# Mutating a minibinder against a gammaproteobacterial head-tail connector protein

Target sequence: MAEINLTKFTRLDTEFCVSLDEAKSHLRIFETDEDVQVQFLINAACEYIELYTHRRLQRSSYSLTGSVQAGEKVYLPYGVTVITAIKGTPYQEAERPLQVNIDYKMIGDDVVVFLAPFEGLSIDVECGYPFDRVPKVLCYAVLMMLGTLYECKQDISYGIQAYQMPFTTKNLMAPFINWIKV

Starting binder sequence: RKYTEEEFKTVYSIAKIMGPFYKEIIEELKKPEKAQLVLQLGEDYFLISYDKKSKVLKIFFNGELIEEFN

Structure prediction before any mutation:
Amino acid sequence: MAEINLTKFTRLDTEFCVSLDEAKSHLRIFETDEDVQVQFLINAACEYIELYTHRRLQRSSYSLTGSVQAGEKVYLPYGVTVITAIKGTPYQEAERPLQVNIDYKMIGDDVVVFLAPFEGLSIDVECGYPFDRVPKVLCYAVLMMLGTLYECKQDISYGIQAYQMPFTTKNLMAPFINWIKV
Amino acid sequence: RKYTEEEFKTVYSIAKIMGPFYKEIIEELKKPEKAQLVLQLGEDYFLISYDKKSKVLKIFFNGELIEEFN
Repeated sequence: MAEINLTKFTRLDTEFCVSLDEAKSHLRIFETDEDVQVQFLINAACEYIELYTHRRLQRSSYSLTGSVQAGEKVYLPYGVTVITAIKGTPYQEAERPLQVNIDYKMIGDDVVVFLAPFEGLSIDVECGYPFDRVPKVLCYAVLMMLGTLYECKQDISYGIQAYQMPFTTKNLMAPFINWIKV
Repeated sequence: RKYTEEEFKTVYSIAKIMGPFYKEIIEELKKPEKAQLVLQLGEDYFLISYDKKSKVLKIFFNGELIEEFN
């Protein structure tokens, strides 16, 4: 059985696909006294869309580490931009870079099939949309989500209420969902 | 701290609202059995954790449990 862990996750972009000014314009906020809260809303909304779609709204990188047996598949999450390195330790050999069509094969852009067992496996991946190249539909979903969060901030006053993601927001995200088995 | 008491109260409220939305995603999209979401506030952070087996949603602030839902 493959035992694979995601490690070394890093966001390469520091900006979000929605700026503070864009969010404030959407919420019709003209003063600066809520800037901290609006920035938190942007962060929270982006995290939600990323979780829902299983994609990153910022350029990101990660490593998958672990071990595989011959014939096992490793699925690369978050929509792969490029695999920057694959390394592994063959049985009773030193760790080395692995070669496509010799040590592994690709199924599409996102699935690695190993042709032999490897320990100390390491797959380095870049993923995610650049913050300024996020599809506009997803940027709008972020704006709708942050609007929903802004309207719902009263739940403490009334106790816990059941909140549901608006159907419109789910429809915007649906074509972008990165469906991953298991 | 680099934020006012009013700013914190609002952010705290937003973090709590994110809990139910996060639970909805984990149950709807068949995400992992346990999942966590981190919301950063400067040097501080909120951690939202949901365990599908126990159906327990927890929210932590800097490692301290502040809310739990069944």

All structures and mutation effects described here come from computation, not from experimental measurement.

## Step 1: I25Q+L29Y

The binder's I25, in its first helix, rests against target Y48, L51 and Y52, and its loop residue L29 also meets Y52. The pair is predicted to weaken binding, and no reliable pose emerges. Putting a polar glutamine against that hydrophobic patch may be costly, but the two mutations cannot be separated.

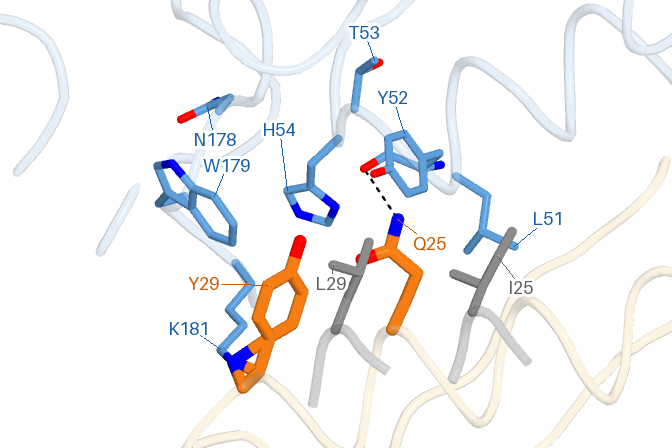
I25Q+L29Y near target L51, Y52 and K181, with old side chains gray, new ones orange and target residues blue. Each close-up shows one of several predicted models, with close polar atoms joined by dashes; the text goes by what most predictions agree on, which may be fewer bonds.

## Step 2: E7R

Binder E7, early in the helix, lies against target V36 and Q37. With arginine, computed binding drops sharply and the binder cannot be placed with confidence. The charge is reversed, but E7 had no salt bridge to lose, so its contacts leave the effect unexplained.

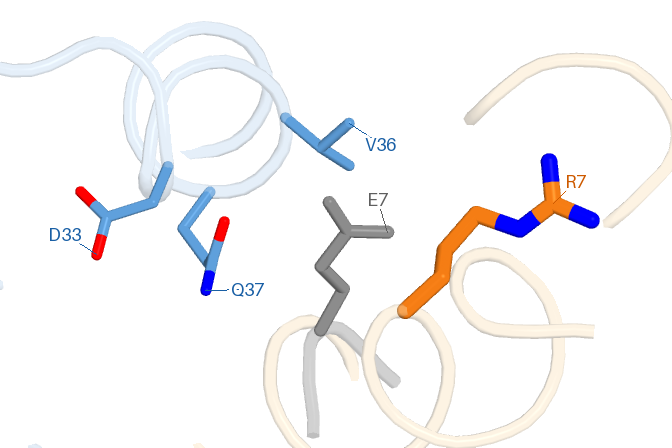
E7R, overlaid on the earlier pose, with target D33, V36 and Q37.

## Step 3: A35F

A35, on the binder's first strand, makes no lasting contact with the target. Phenylalanine is predicted to be advantageous, and this variant becomes the parent sequence. The ring reaches target L51 and H54, and binder L37 now meets L51 too. The larger side chain probably covers nonpolar surface that alanine could not reach.

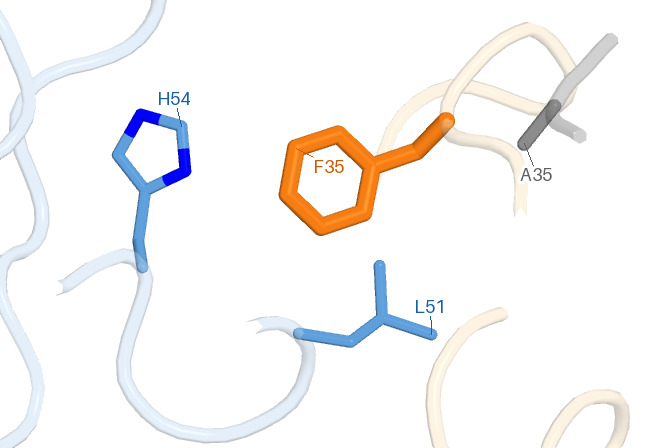
A35F beside target L51 and H54.

## Step 4: Q40F

Binder Q40, further along that strand, only grazes target F40 and N43. The variant is predicted to bind much worse. The new ring lies against target R11, and its backbone hydrogen-bonds to N43, but these contacts do not account for the loss.

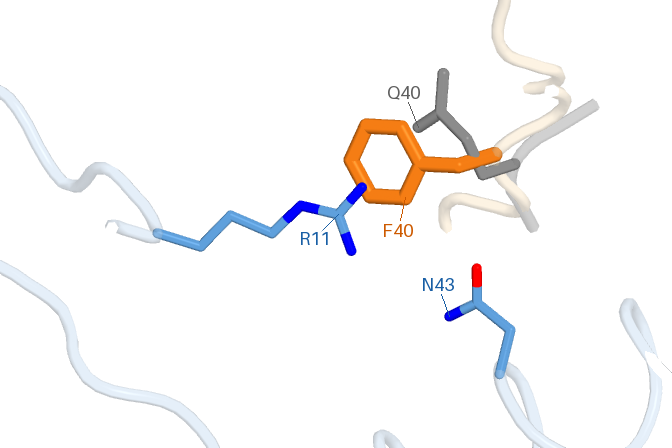
Q40F with target R11 and N43, the old binder overlaid on the new pose.

## Step 5: Q36P+Q40F

Phenylalanine again replaces binder Q40, now with proline at strand residue Q36, which brushes target L51. The combination is predicted to be severely damaging and yields no dependable pose. Proline lacks the backbone NH used in strand pairing, although Q40F could be enough to explain the result.

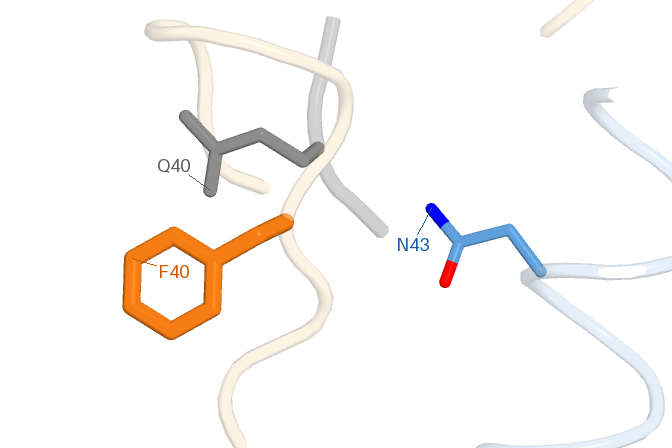
Q40F, overlaid on the earlier pose, beside target N43.

## Step 6: E24K

In the binder's helix, E24 forms a salt bridge with target K170. Computed binding goes up with lysine, and E24K joins the parent sequence. K24 itself has no persistent partner. Binder I26 and L39 gain contacts with target L51 and E47, respectively, while binder I17 loses target K153 and binder F21 loses Q164. The salt bridge appears dispensable, and the gain may come from this repacking.

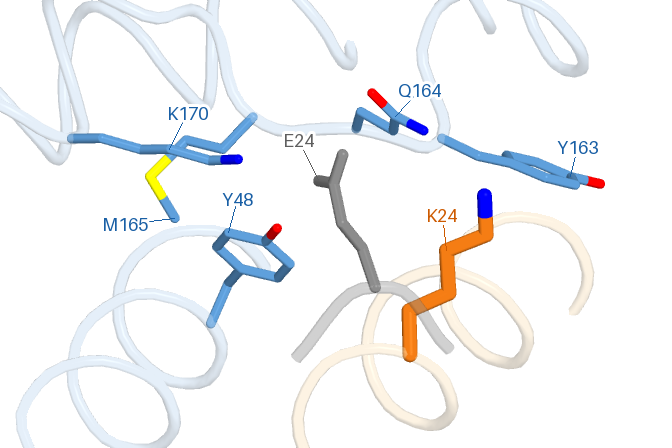
E24K near target Y163, Q164 and K170.

## Step 7: V38I+L39I

On the binder's first strand, V38 lightly touches target N43 and E47, while L39 sits against F40, N43, A44 and E47. Two isoleucines are predicted to weaken binding greatly, leaving the pose uncertain. L39 is the more engaged residue and so the likelier source, though this step cannot establish that.

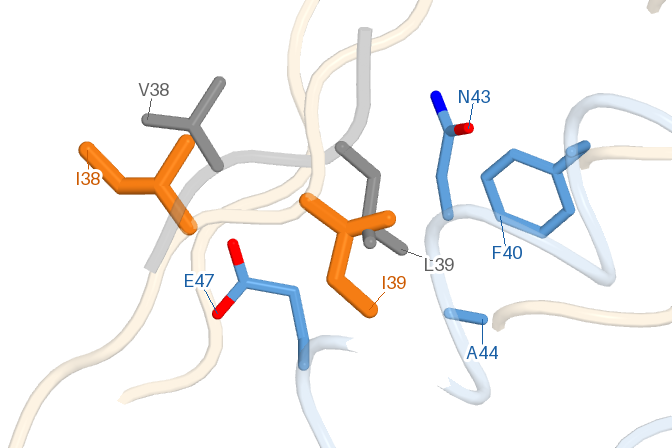
V38I+L39I facing target F40, N43, A44 and E47.

## Step 8: T10I

The binder's helical T10 contacts target Q37 and K153. Isoleucine makes computed binding fall steeply. It touches target V36, Q37 and F40, and some contacts form further along the helix, but binder E7 loses V36, A15 loses F40, and Y22 loses its hydrogen bond to the backbone of target A44. The extra bulk may disturb how the helix sits.

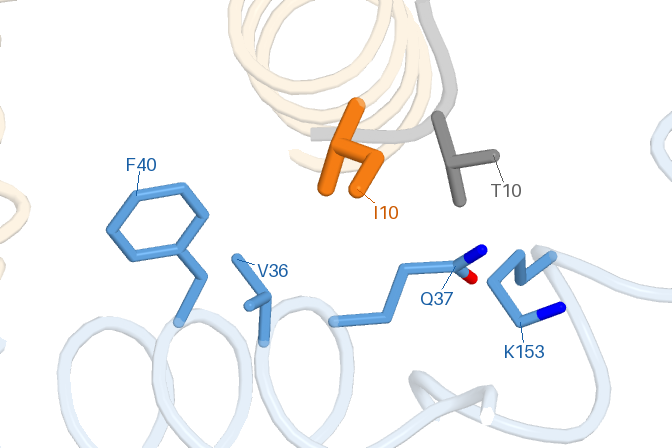
T10I among target V36, Q37, F40 and K153.

## Step 9: F21Y

Binder F21, midway along the helix, nestles among target Y48, M145, L149 and Y163. Tyrosine is predicted to be highly damaging, and no convincing pose is found. This largely hydrophobic pocket may have neither room nor a hydrogen-bond partner for the added hydroxyl.

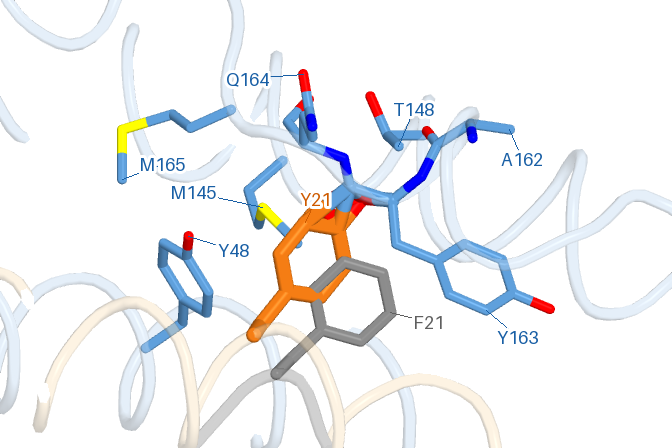
F21Y near target Y48, M145 and Y163.

## Step 10: L41V

The binder's strand residue L41 makes only slight contact with target V36 and F40. With valine, the design is predicted to bind far worse. V41 does lie against target F40, but the pose shifts: binder A15 loses F40, and binder Y22 loses both E47 and the hydrogen bond to A44. Leucine may help position the binder despite touching little itself.

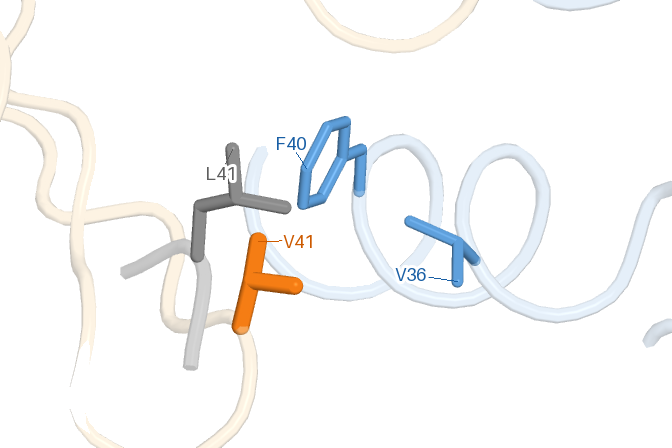
L41V beside target V36 and F40.

## Step 11: L39I

Binder L39, which contacts target F40, N43, A44 and E47, now changes alone. Computed binding goes down substantially. Isoleucine keeps all four partners, but the helix repacks. Among other changes, binder M18 trades target Y48 for F40, and binder Y22 loses E47. Branching closer to the backbone probably alters the fit, which could also explain step 7.

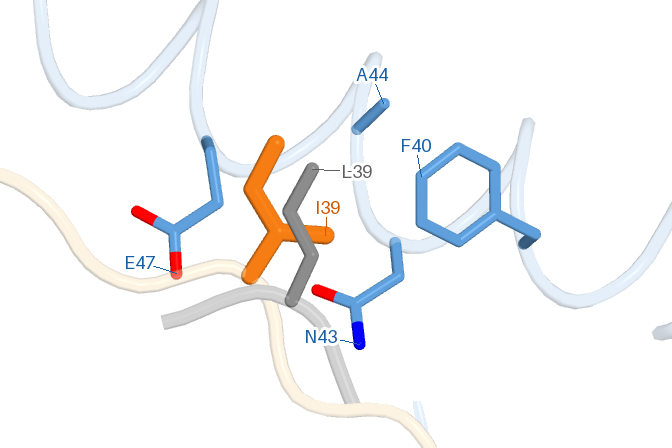
L39I against target F40, N43, A44 and E47.

## Step 12: E7M+I14A

In the binder's helix, E7 touches target V36, and I14 lies against target F40, L41 and K153. Together the mutations are predicted to be very damaging, with no trustworthy pose. Alanine would leave a gap at a hydrophobic contact, but position 7 was sensitive in step 2, so either could be responsible.

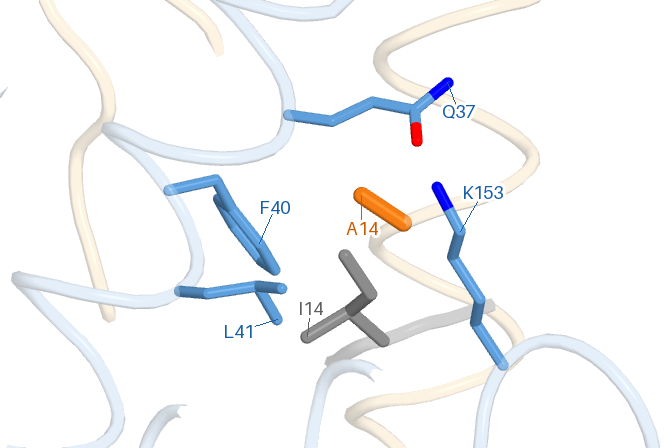
I14A with target Q37, F40, L41 and K153.

## Step 13: L41Y+F46V

Binder L41 skims target V36 and F40, and binder F46, on the second strand, leans on that same F40. This variant is predicted to bind much more weakly and has no well-defined pose. Enlarging one side chain while shrinking the other probably upsets the packing around target F40.

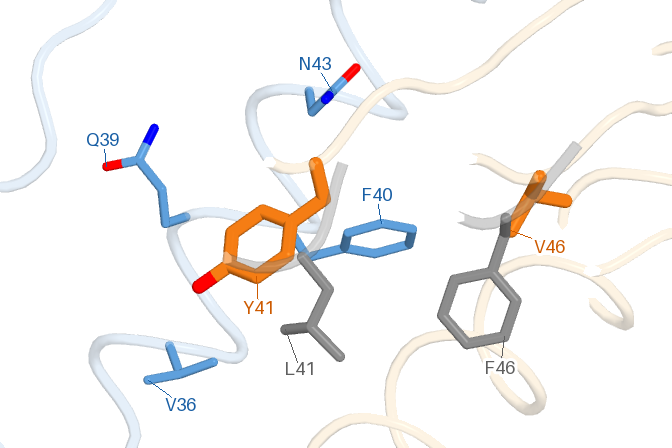
L41Y+F46V near target V36, Q39, F40 and N43.

## Step 14: F21L+V38I

Binder F21 occupies the pocket of target Y48, M145, L149 and Y163, while binder V38 grazes N43 and E47. The pair is predicted to strengthen binding and enters the parent sequence. L21 keeps only Y48 and Y163, I38 remains peripheral, and binder I17 loses target C152. A smaller, nonpolar residue may suit the pocket, consistent with step 9, but neither mutation can be credited alone.

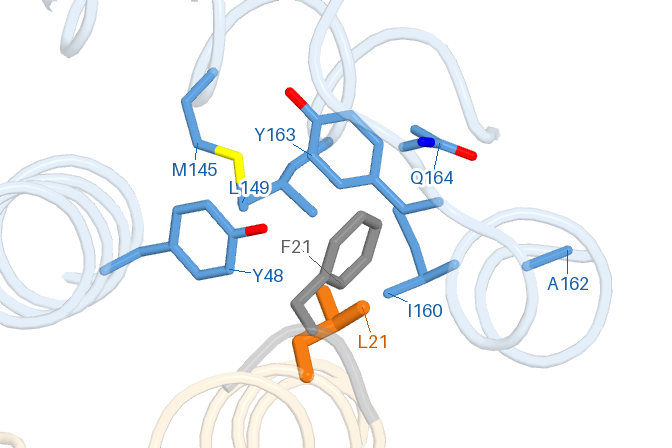
F21L near target Y48, M145, L149 and Y163.

## Step 15: K2R+V11G

K2, in the binder's opening loop, just reaches target V36, and its helical V11 rests on target F40. Computed binding drops heavily, and the pose becomes unreliable. Glycine removes a hydrophobic side chain and tends to destabilize helices, making it the more plausible cause, though it is not tested alone.

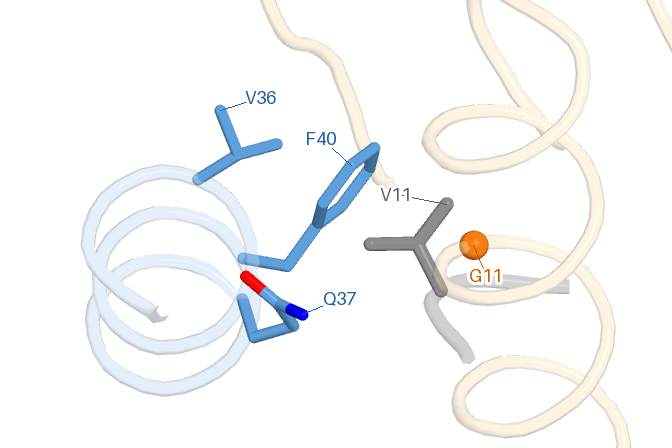
V11G beside target V36, Q37 and F40.

## Step 16: Y3F

Binder Y3, in the same loop, has only a glancing contact with target V36. Removing its hydroxyl is predicted to weaken binding. F3 settles against V36 and binder I17 regains target C152, but binder L39 loses A44 and E47, and binder Q40 loses its backbone hydrogen bond to target N43. The losses along the strand seem to outweigh the gains.

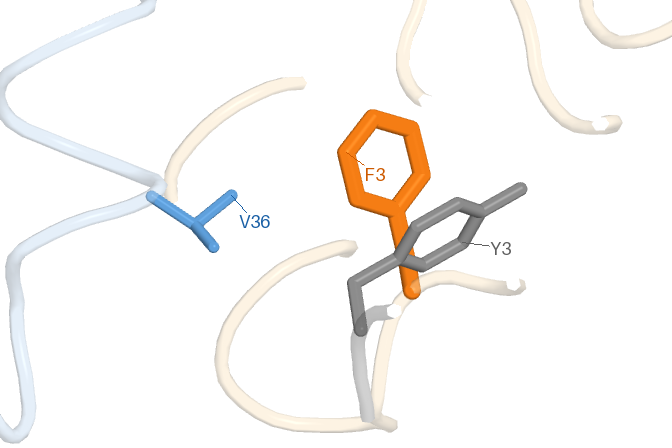
Y3F beside target V36.

## The final design

The best design carries F21L+E24K+A35F+V38I. It is predicted to bind far better than the starting binder, and its interface is modelled with confidence.

Final binder sequence: RKYTEEEFKTVYSIAKIMGPLYKKIIEELKKPEKFQLILQLGEDYFLISYDKKSKVLKIFFNGELIEEFN

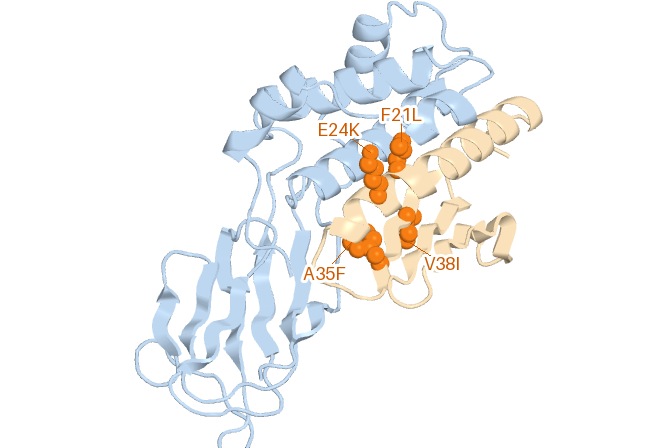
The final complex, with the target pale blue, the binder pale orange and the mutated side chains as orange spheres.

## What this target wants from a binder

The predictions favor hydrophobic coverage of the target helix running from V36 to Y52. Binder V11, I14, A15 and F46 gather around target F40, while binder L39 spans F40 to E47. Binder M18, L21, Y22 and I25 surround target Y48, and Y22 also hydrogen-bonds to the backbone of A44. An aromatic ring at binder position 35 extends the coverage of target L51.

Shape appears to matter as much as hydrophobicity. The predictions favor leucine at binder positions 39 and 41, threonine at 10 and a nonpolar side chain at 21, where leucine does well alongside I38. They also favor keeping binder Y3, E7 and Q40, and prefer lysine at 24 to the salt-bridging glutamate.

The binder changes they disfavor include β-branching at 39 or 41, a ring hydroxyl at 21, arginine at 7, isoleucine at 10 and phenylalanine at 40. Shrinking V11, I14 or F46, or making I25 polar, also looks risky, although that evidence comes only from paired mutations.